# Shaping a minibinder for a jacalin-type lectin domain

Acidic side chains, greasy side chains and bare glycine backbone share one loop-rich site on the jacalin-type lectin domain-containing protein of Didymodactylos carnosus. A binder must cover the nonpolar parts while giving partners to the polar groups it shields from water. The structures and binding effects here are computed, so treat them as plausible guesses rather than measurements.

Target sequence: MLFVVIPCTGWVVTKGLAYGDGVGGSPFDDSTDVGDSCPIYPSMISFAADHLCVASLNTTYKSVHKNSTQLRYDFSQALEDVETLTLDTDEWVIKVNGITGGFINALQFHTNKGRQTRLVGVSSGTSWSEGGGGAKVLSYFNGRYGDEINQIQLNFVPADPGKYISLLATI

Starting minibinder, 79 residues: SEEESELFAAAREGGDGREFTESDKKELKKEVKKAVKESGGKNLKRTIMMTIVKYYIKNNIAFDADKVHALLKASRAAQ

Computed backbone of the complex, before any changes:
Amino acid sequence: MLFVVIPCTGWVVTKGLAYGDGVGGSPFDDSTDVGDSCPIYPSMISFAADHLCVASLNTTYKSVHKNSTQLRYDFSQALEDVETLTLDTDEWVIKVNGITGGFINALQFHTNKGRQTRLVGVSSGTSWSEGGGGAKVLSYFNGRYGDEINQIQLNFVPADPGKYISLLATI
Amino acid sequence: SEEESELFAAAREGGDGREFTESDKKELKKEVKKAVKESGGKNLKRTIMMTIVKYYIKNNIAFDADKVHALLKASRAAQ
């Protein structure tokens, strides 16, 4: 049996604002690093803070083709305030709250099933919120990271993630 | 650690302390160099962070996470 995988087309990413410092750390783009022609979605987000800010962001992504984990963290430090959100098959992140100061000071995630994480990190700084309008879901992160999460940008796709398919073709 | 958490809590509790000055910047630079030398350059981020936090507590300086982040960035670059 020969399988033919049809790439997705016609979907559009809506980029949020870039929060944090545009100079510190190293750039990352989870979409580029996963490298999928179809939309990707978090299936697990594991993130933690040190005493000053969010210092790790580890995201497992799923698509119609694959799963891939992207690690954005400082291996040199033990983190005490770890939070893990494992998403069900029919569950997506619909809203993200954060606090920005010199770094990404805190993050919190909300899902379409009414679940939410703790607000992980430091509560001082400028609060922001993205998503929650009902038409889009979180797809992936890009930003900057190093010893901490320096910058984060949220990327959303339309809330109809099941319309993209891989076709089976028997030869 | 528990000790680090207690120090950060103490620094944050000093919310009506004084402002950080250019004189503090010069003195803190000396304390950072000393602490980094004494640690042998190990755990650089934590060594510098704890030096800054202890300086804030000792000198009753109002805690400002953005300024502490800036001091950490500058101090790491100077090493």

At the start, the binder's F8, M49 and H69 gather around target L52, while its R12 hydrogen-bonds to the backbone of target H51. Binder K45, K73 and R76 form salt bridges with the target's acidic residues. Every mutation is in the binder, and each candidate is built on and compared with the running best.

## R46->E

What does reversing a charge in helix 3 do? Predicted affinity falls with R46->E. The arginine has no steady target contact, and the candidate has no reliable pose, so contacts cannot explain the drop. Added negative charge may suit this acidic site poorly.

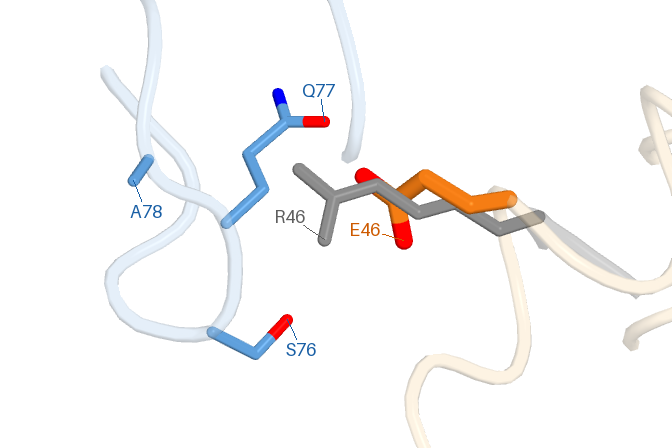
R46->E near target S76, Q77 and A78, with the old side chain gray, the new one orange and target residues blue. The close-ups each come from a single predicted structure, whose polar contacts are dashed; some don't hold up in repeat predictions, and the text doesn't count them.

## E4->H

How does histidine fare early in helix 1? E4->H is predicted to diminish binding. The glutamate only grazes target H51, and the candidate's placement is too uncertain to show what histidine does instead.

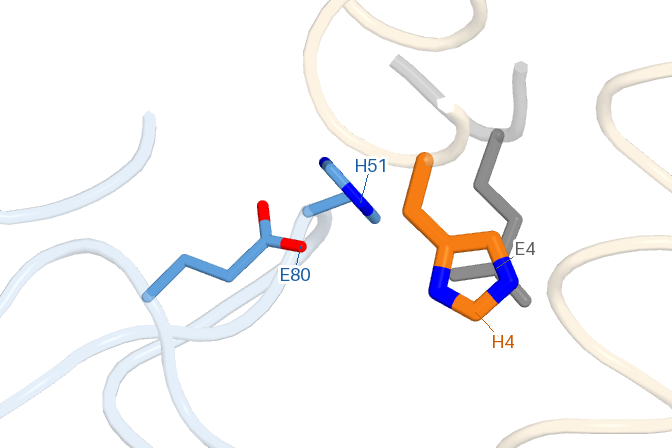
E4->H with target H51 and E80.

## D66->E

Does lengthening an acidic side chain in helix 4 matter? Predicted affinity rises with D66->E, which joins the running best. Aspartate just brushes target G101 and G102, whereas glutamate rests against G101. The extra methylene probably supplies reach while preserving the charge.

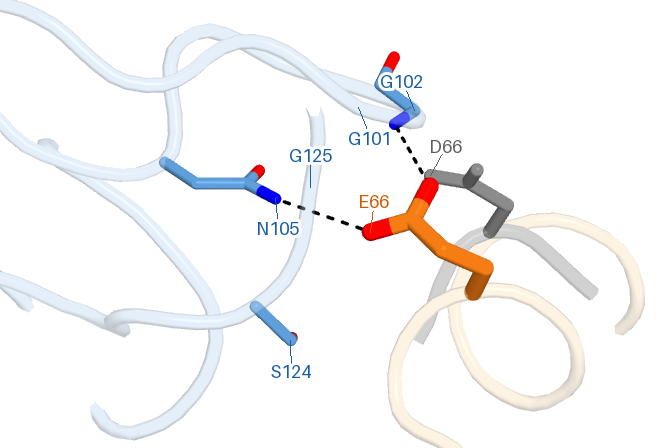
D66->E with target G101, G102, N105, S124 and G125.

## F8->M

Can a flexible chain replace a ring in helix 1? F8->M is predicted to diminish binding sharply. Phenylalanine lies against target H51 and L52, and the methionine candidate finds no dependable pose. This version of the binder may rely on the ring's broad, rigid face.

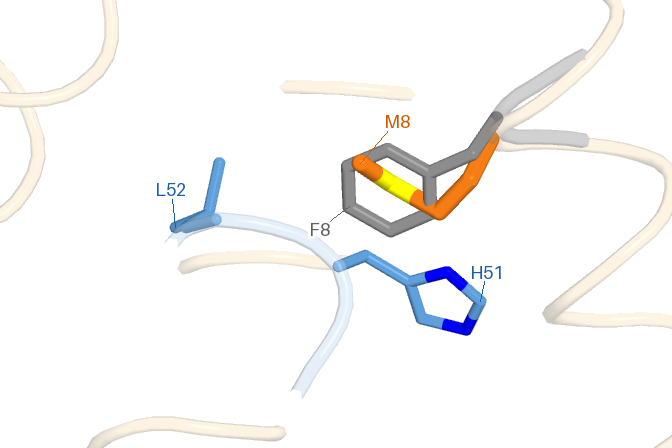
F8->M, overlaid on the earlier design's pose, with target H51 and L52.

## R76->A

What follows from trimming an arginine in helix 4? With R76->A, predicted affinity falls steeply. The arginine forms salt bridges with target D147 and E148, and alanine has neither the charge nor the length for that. This likely explains the loss, though the candidate's pose is uncertain.

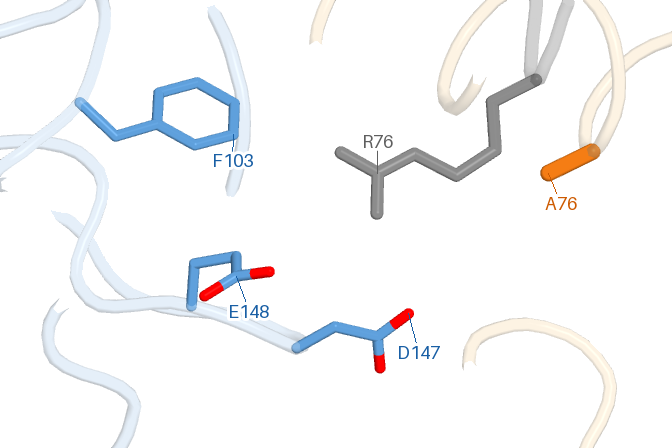
R76->A with target F103, D147 and E148.

## F8->L

How does leucine serve at position 8? F8->L is predicted to diminish binding greatly, and no trustworthy pose emerges. Leucine is hydrophobic, but its branched tip may be a poor copy of the flat ring against target H51 and L52.

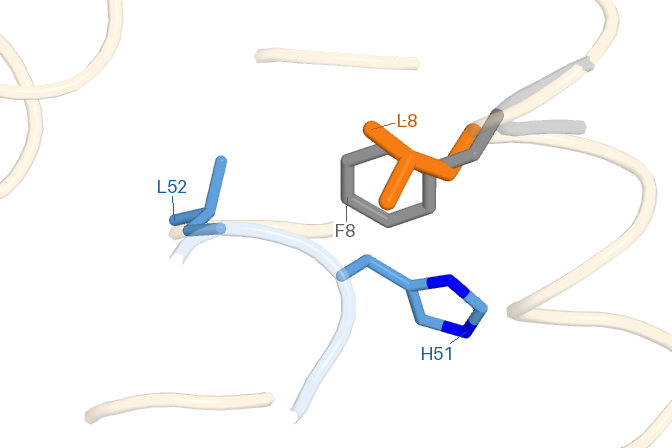
F8->L, overlaid on the earlier design's pose, with target H51 and L52.

## F8->V

And valine in the same place? Predicted affinity falls a long way with F8->V, again without a reliable pose. Valine is shorter and less comfortable in a helix, and probably cannot cover target H51 and L52. The running best keeps F8.

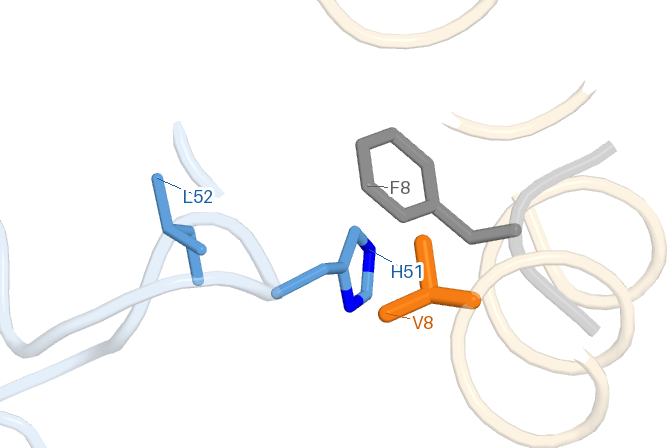
F8->V with target H51 and L52.

## L72->V

What does a smaller hydrophobic residue do in helix 4? L72->V is predicted to boost binding and is carried forward. Leucine leans on target F103, while valine settles against target L52. The compact side chain may fit better among the binder residues already surrounding L52.

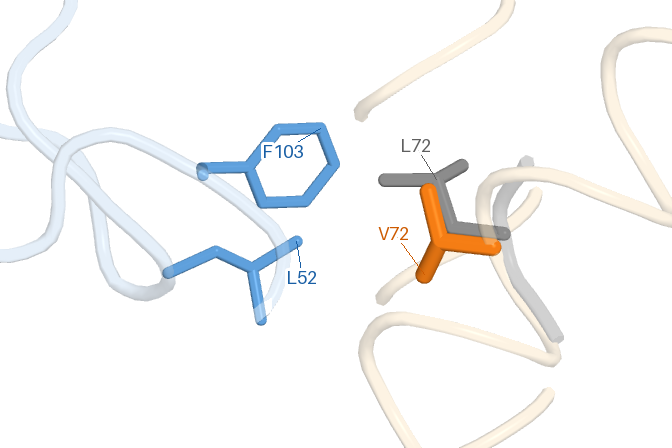
L72->V with target L52 and F103.

## A65->M

How does a longer side chain fare near the start of helix 4? Predicted affinity rises substantially with A65->M, making this the running best. Alanine hardly reaches target S124, but methionine packs against target V122. Burying more nonpolar surface plausibly drives the gain, which comes even though binder R12 loses its hydrogen bond to the target H51 backbone.

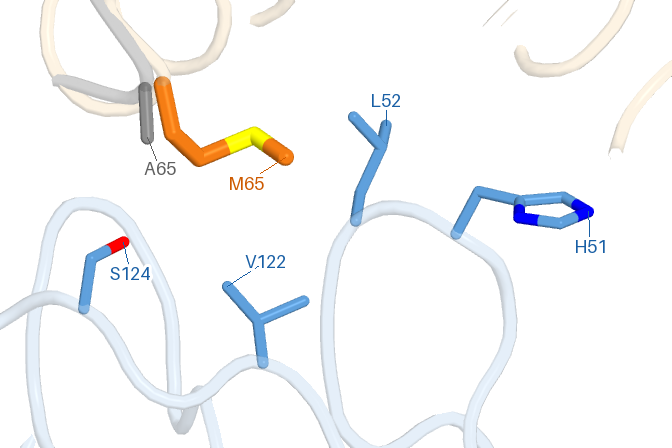
A65->M with target H51, L52, V122 and S124.

## A62->P

Does proline in a binder loop make a difference? A62->P leaves predicted affinity about level and is not adopted. Neither residue keeps a steady hold on the target, and any stiffening of the loop brings no evident benefit.

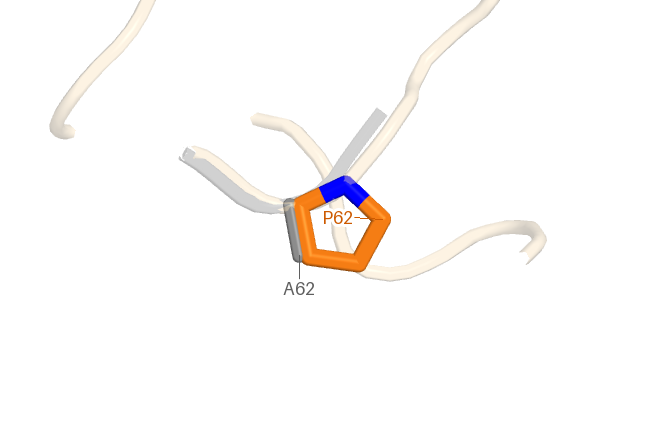
A62->P, with no target residue near enough to draw.

## F8->M

What does methionine at position 8 do now that V72 and M65 are present? This time F8->M leaves predicted affinity essentially unchanged, and F8 stays. Methionine only skims target H51 and gives up the ring's packing on L52. Binder M49 gains contact with H51, while binder K45 loses its hydrogen bond to the target D147 backbone.

The improved helix 4 may make the ring less necessary. A mutation's effect can depend on the design that receives it.

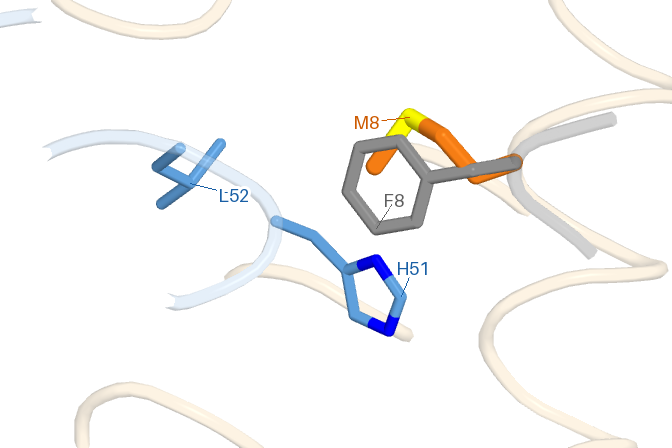
F8->M with target H51 and L52.

## I57->A

What comes of shrinking an isoleucine in helix 3? Predicted affinity holds roughly steady with I57->A, which is set aside. Neither side chain engages the target consistently, so there seems little interface to lose.

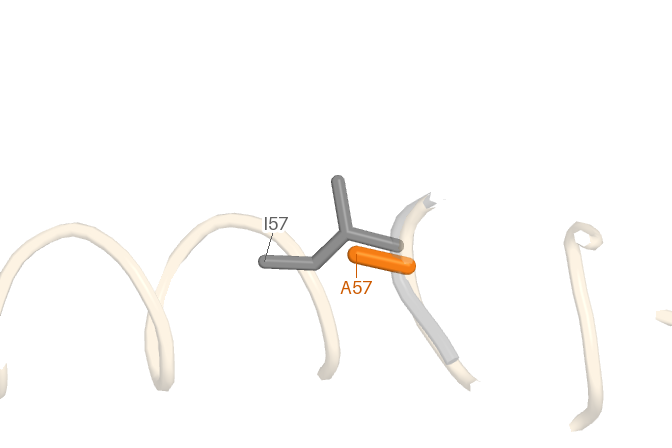
I57->A, with no target residue in drawing range.

## K67->A

How much does this helix 4 lysine contribute? K67->A is predicted to have little effect on binding, and the running best stands. Neither residue has a lasting target contact. Binder K45 stops packing against target D147, at no apparent cost.

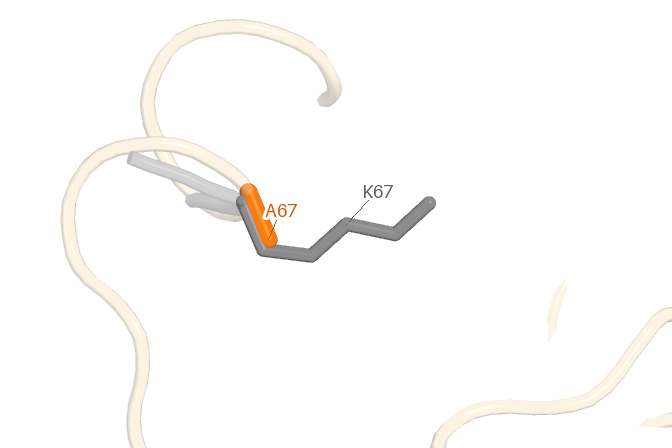
K67->A, with no target residue close enough to show.

## H69->A

What happens when helix 4 trades histidine for alanine? Predicted affinity falls heavily with H69->A. Histidine hydrogen-bonds to the backbone of target L52 and G102 and packs against both, as well as F103. Alanine retains only the F103 contact.

Elsewhere, binder F8 leaves target L52, binder M65 leaves target V122, and binder K45 loses its bond to the target D147 backbone. The imidazole ring, able to pack and hydrogen-bond at once, seems to seat the wider interface.

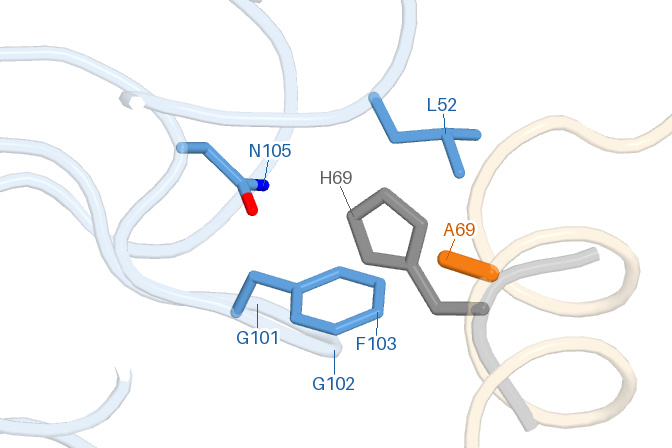
H69->A with target L52, G101, G102, F103 and N105.

## E4->R

How does a positive charge fare at position 4? E4->R is predicted to diminish binding markedly. In the running best, glutamate now packs against target H51, whereas arginine merely grazes target H51 and A78. Binder K45 also loses its bond to the target D147 backbone, though that was tolerated with F8->M. Since histidine lost ground here too, glutamate's charge or shape may suit H51.

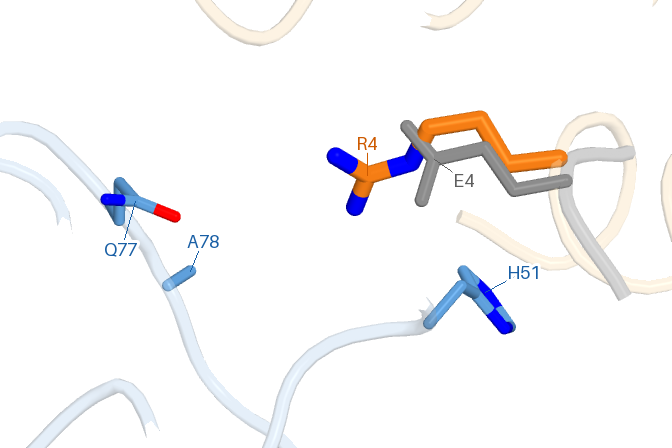
E4->R with target H51, Q77 and A78.

## V68->L

What does a little more bulk do in helix 4? Predicted affinity stays much the same with V68->L, so valine remains. Leucine turns a faint touch on target L52 into packing, and binder M49 picks up target H51. Binder K45, however, loses its bond to the target D147 backbone, and these changes may cancel out.

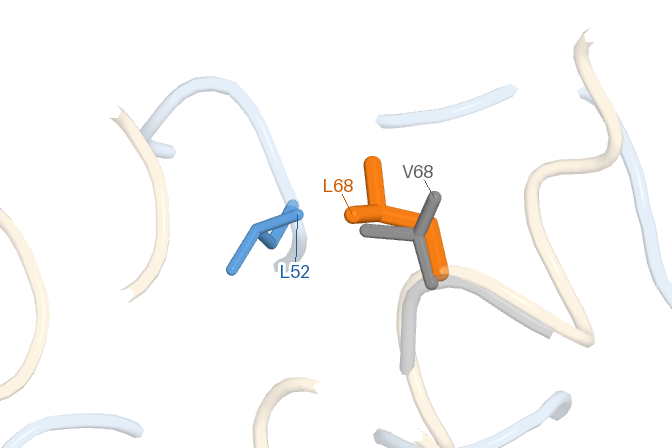
V68->L with target L52.

## R76->S

Can a small polar residue stand in at binder position 76? R76->S is predicted to diminish binding severely. Serine makes no steady contact where arginine paired with target D147 and E148. Binder V72 gains target F103, but binder F8 loses target L52, binder H69 its bond to the target G102 backbone, and binder K73 its salt bridge with target D21. Together with the alanine result, this suggests that a long, positive side chain steadies the interface.

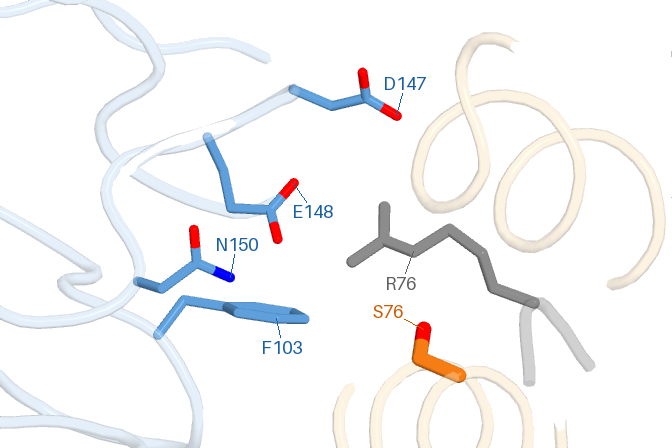
R76->S with target F103, D147, E148 and N150.

## D66->E + L72->V + A65->M

The overall best carries these three helix 4 mutations. Its predicted affinity is far above the starting design's, and its interface is modelled with confidence.

Final sequence: SEEESELFAAAREGGDGREFTESDKKELKKEVKKAVKESGGKNLKRTIMMTIVKYYIKNNIAFDMEKVHALVKASRAAQ

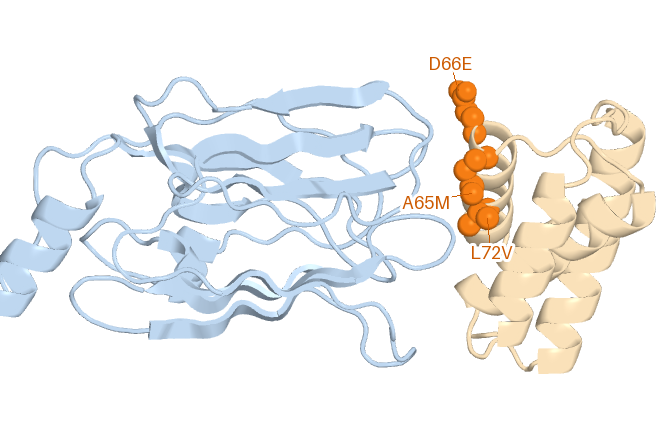
The final complex, with the target pale blue, the binder pale orange and the side chains that differ from the start as orange spheres.

## What this target wants

The predictions favor a binder that keeps histidine at 69 to meet the backbone of target L52 and G102, and arginine at 76 for target D147 and E148. Binder K45 pairs with target D50 and E148, and binder K73 with target D21, though neither lysine was varied.

For nonpolar packing, they favor a long methionine at 65 against target V122, with a compact V72, M49 and an aromatic F8 around target L52. Methionine at 8 is tolerated only in the improved design. Glutamate is preferred at binder positions 4 and 66, while the substitutions tried at 57, 62, 67 and 68 matter little.

The predictions argue against small residues at binder positions 69 and 76, leucine or valine at 8 (tried only in an earlier design), histidine or arginine at 4, and glutamate at 46. Positive charge appears useful where it reaches an acidic partner, and hydrophobic bulk where it covers new target surface.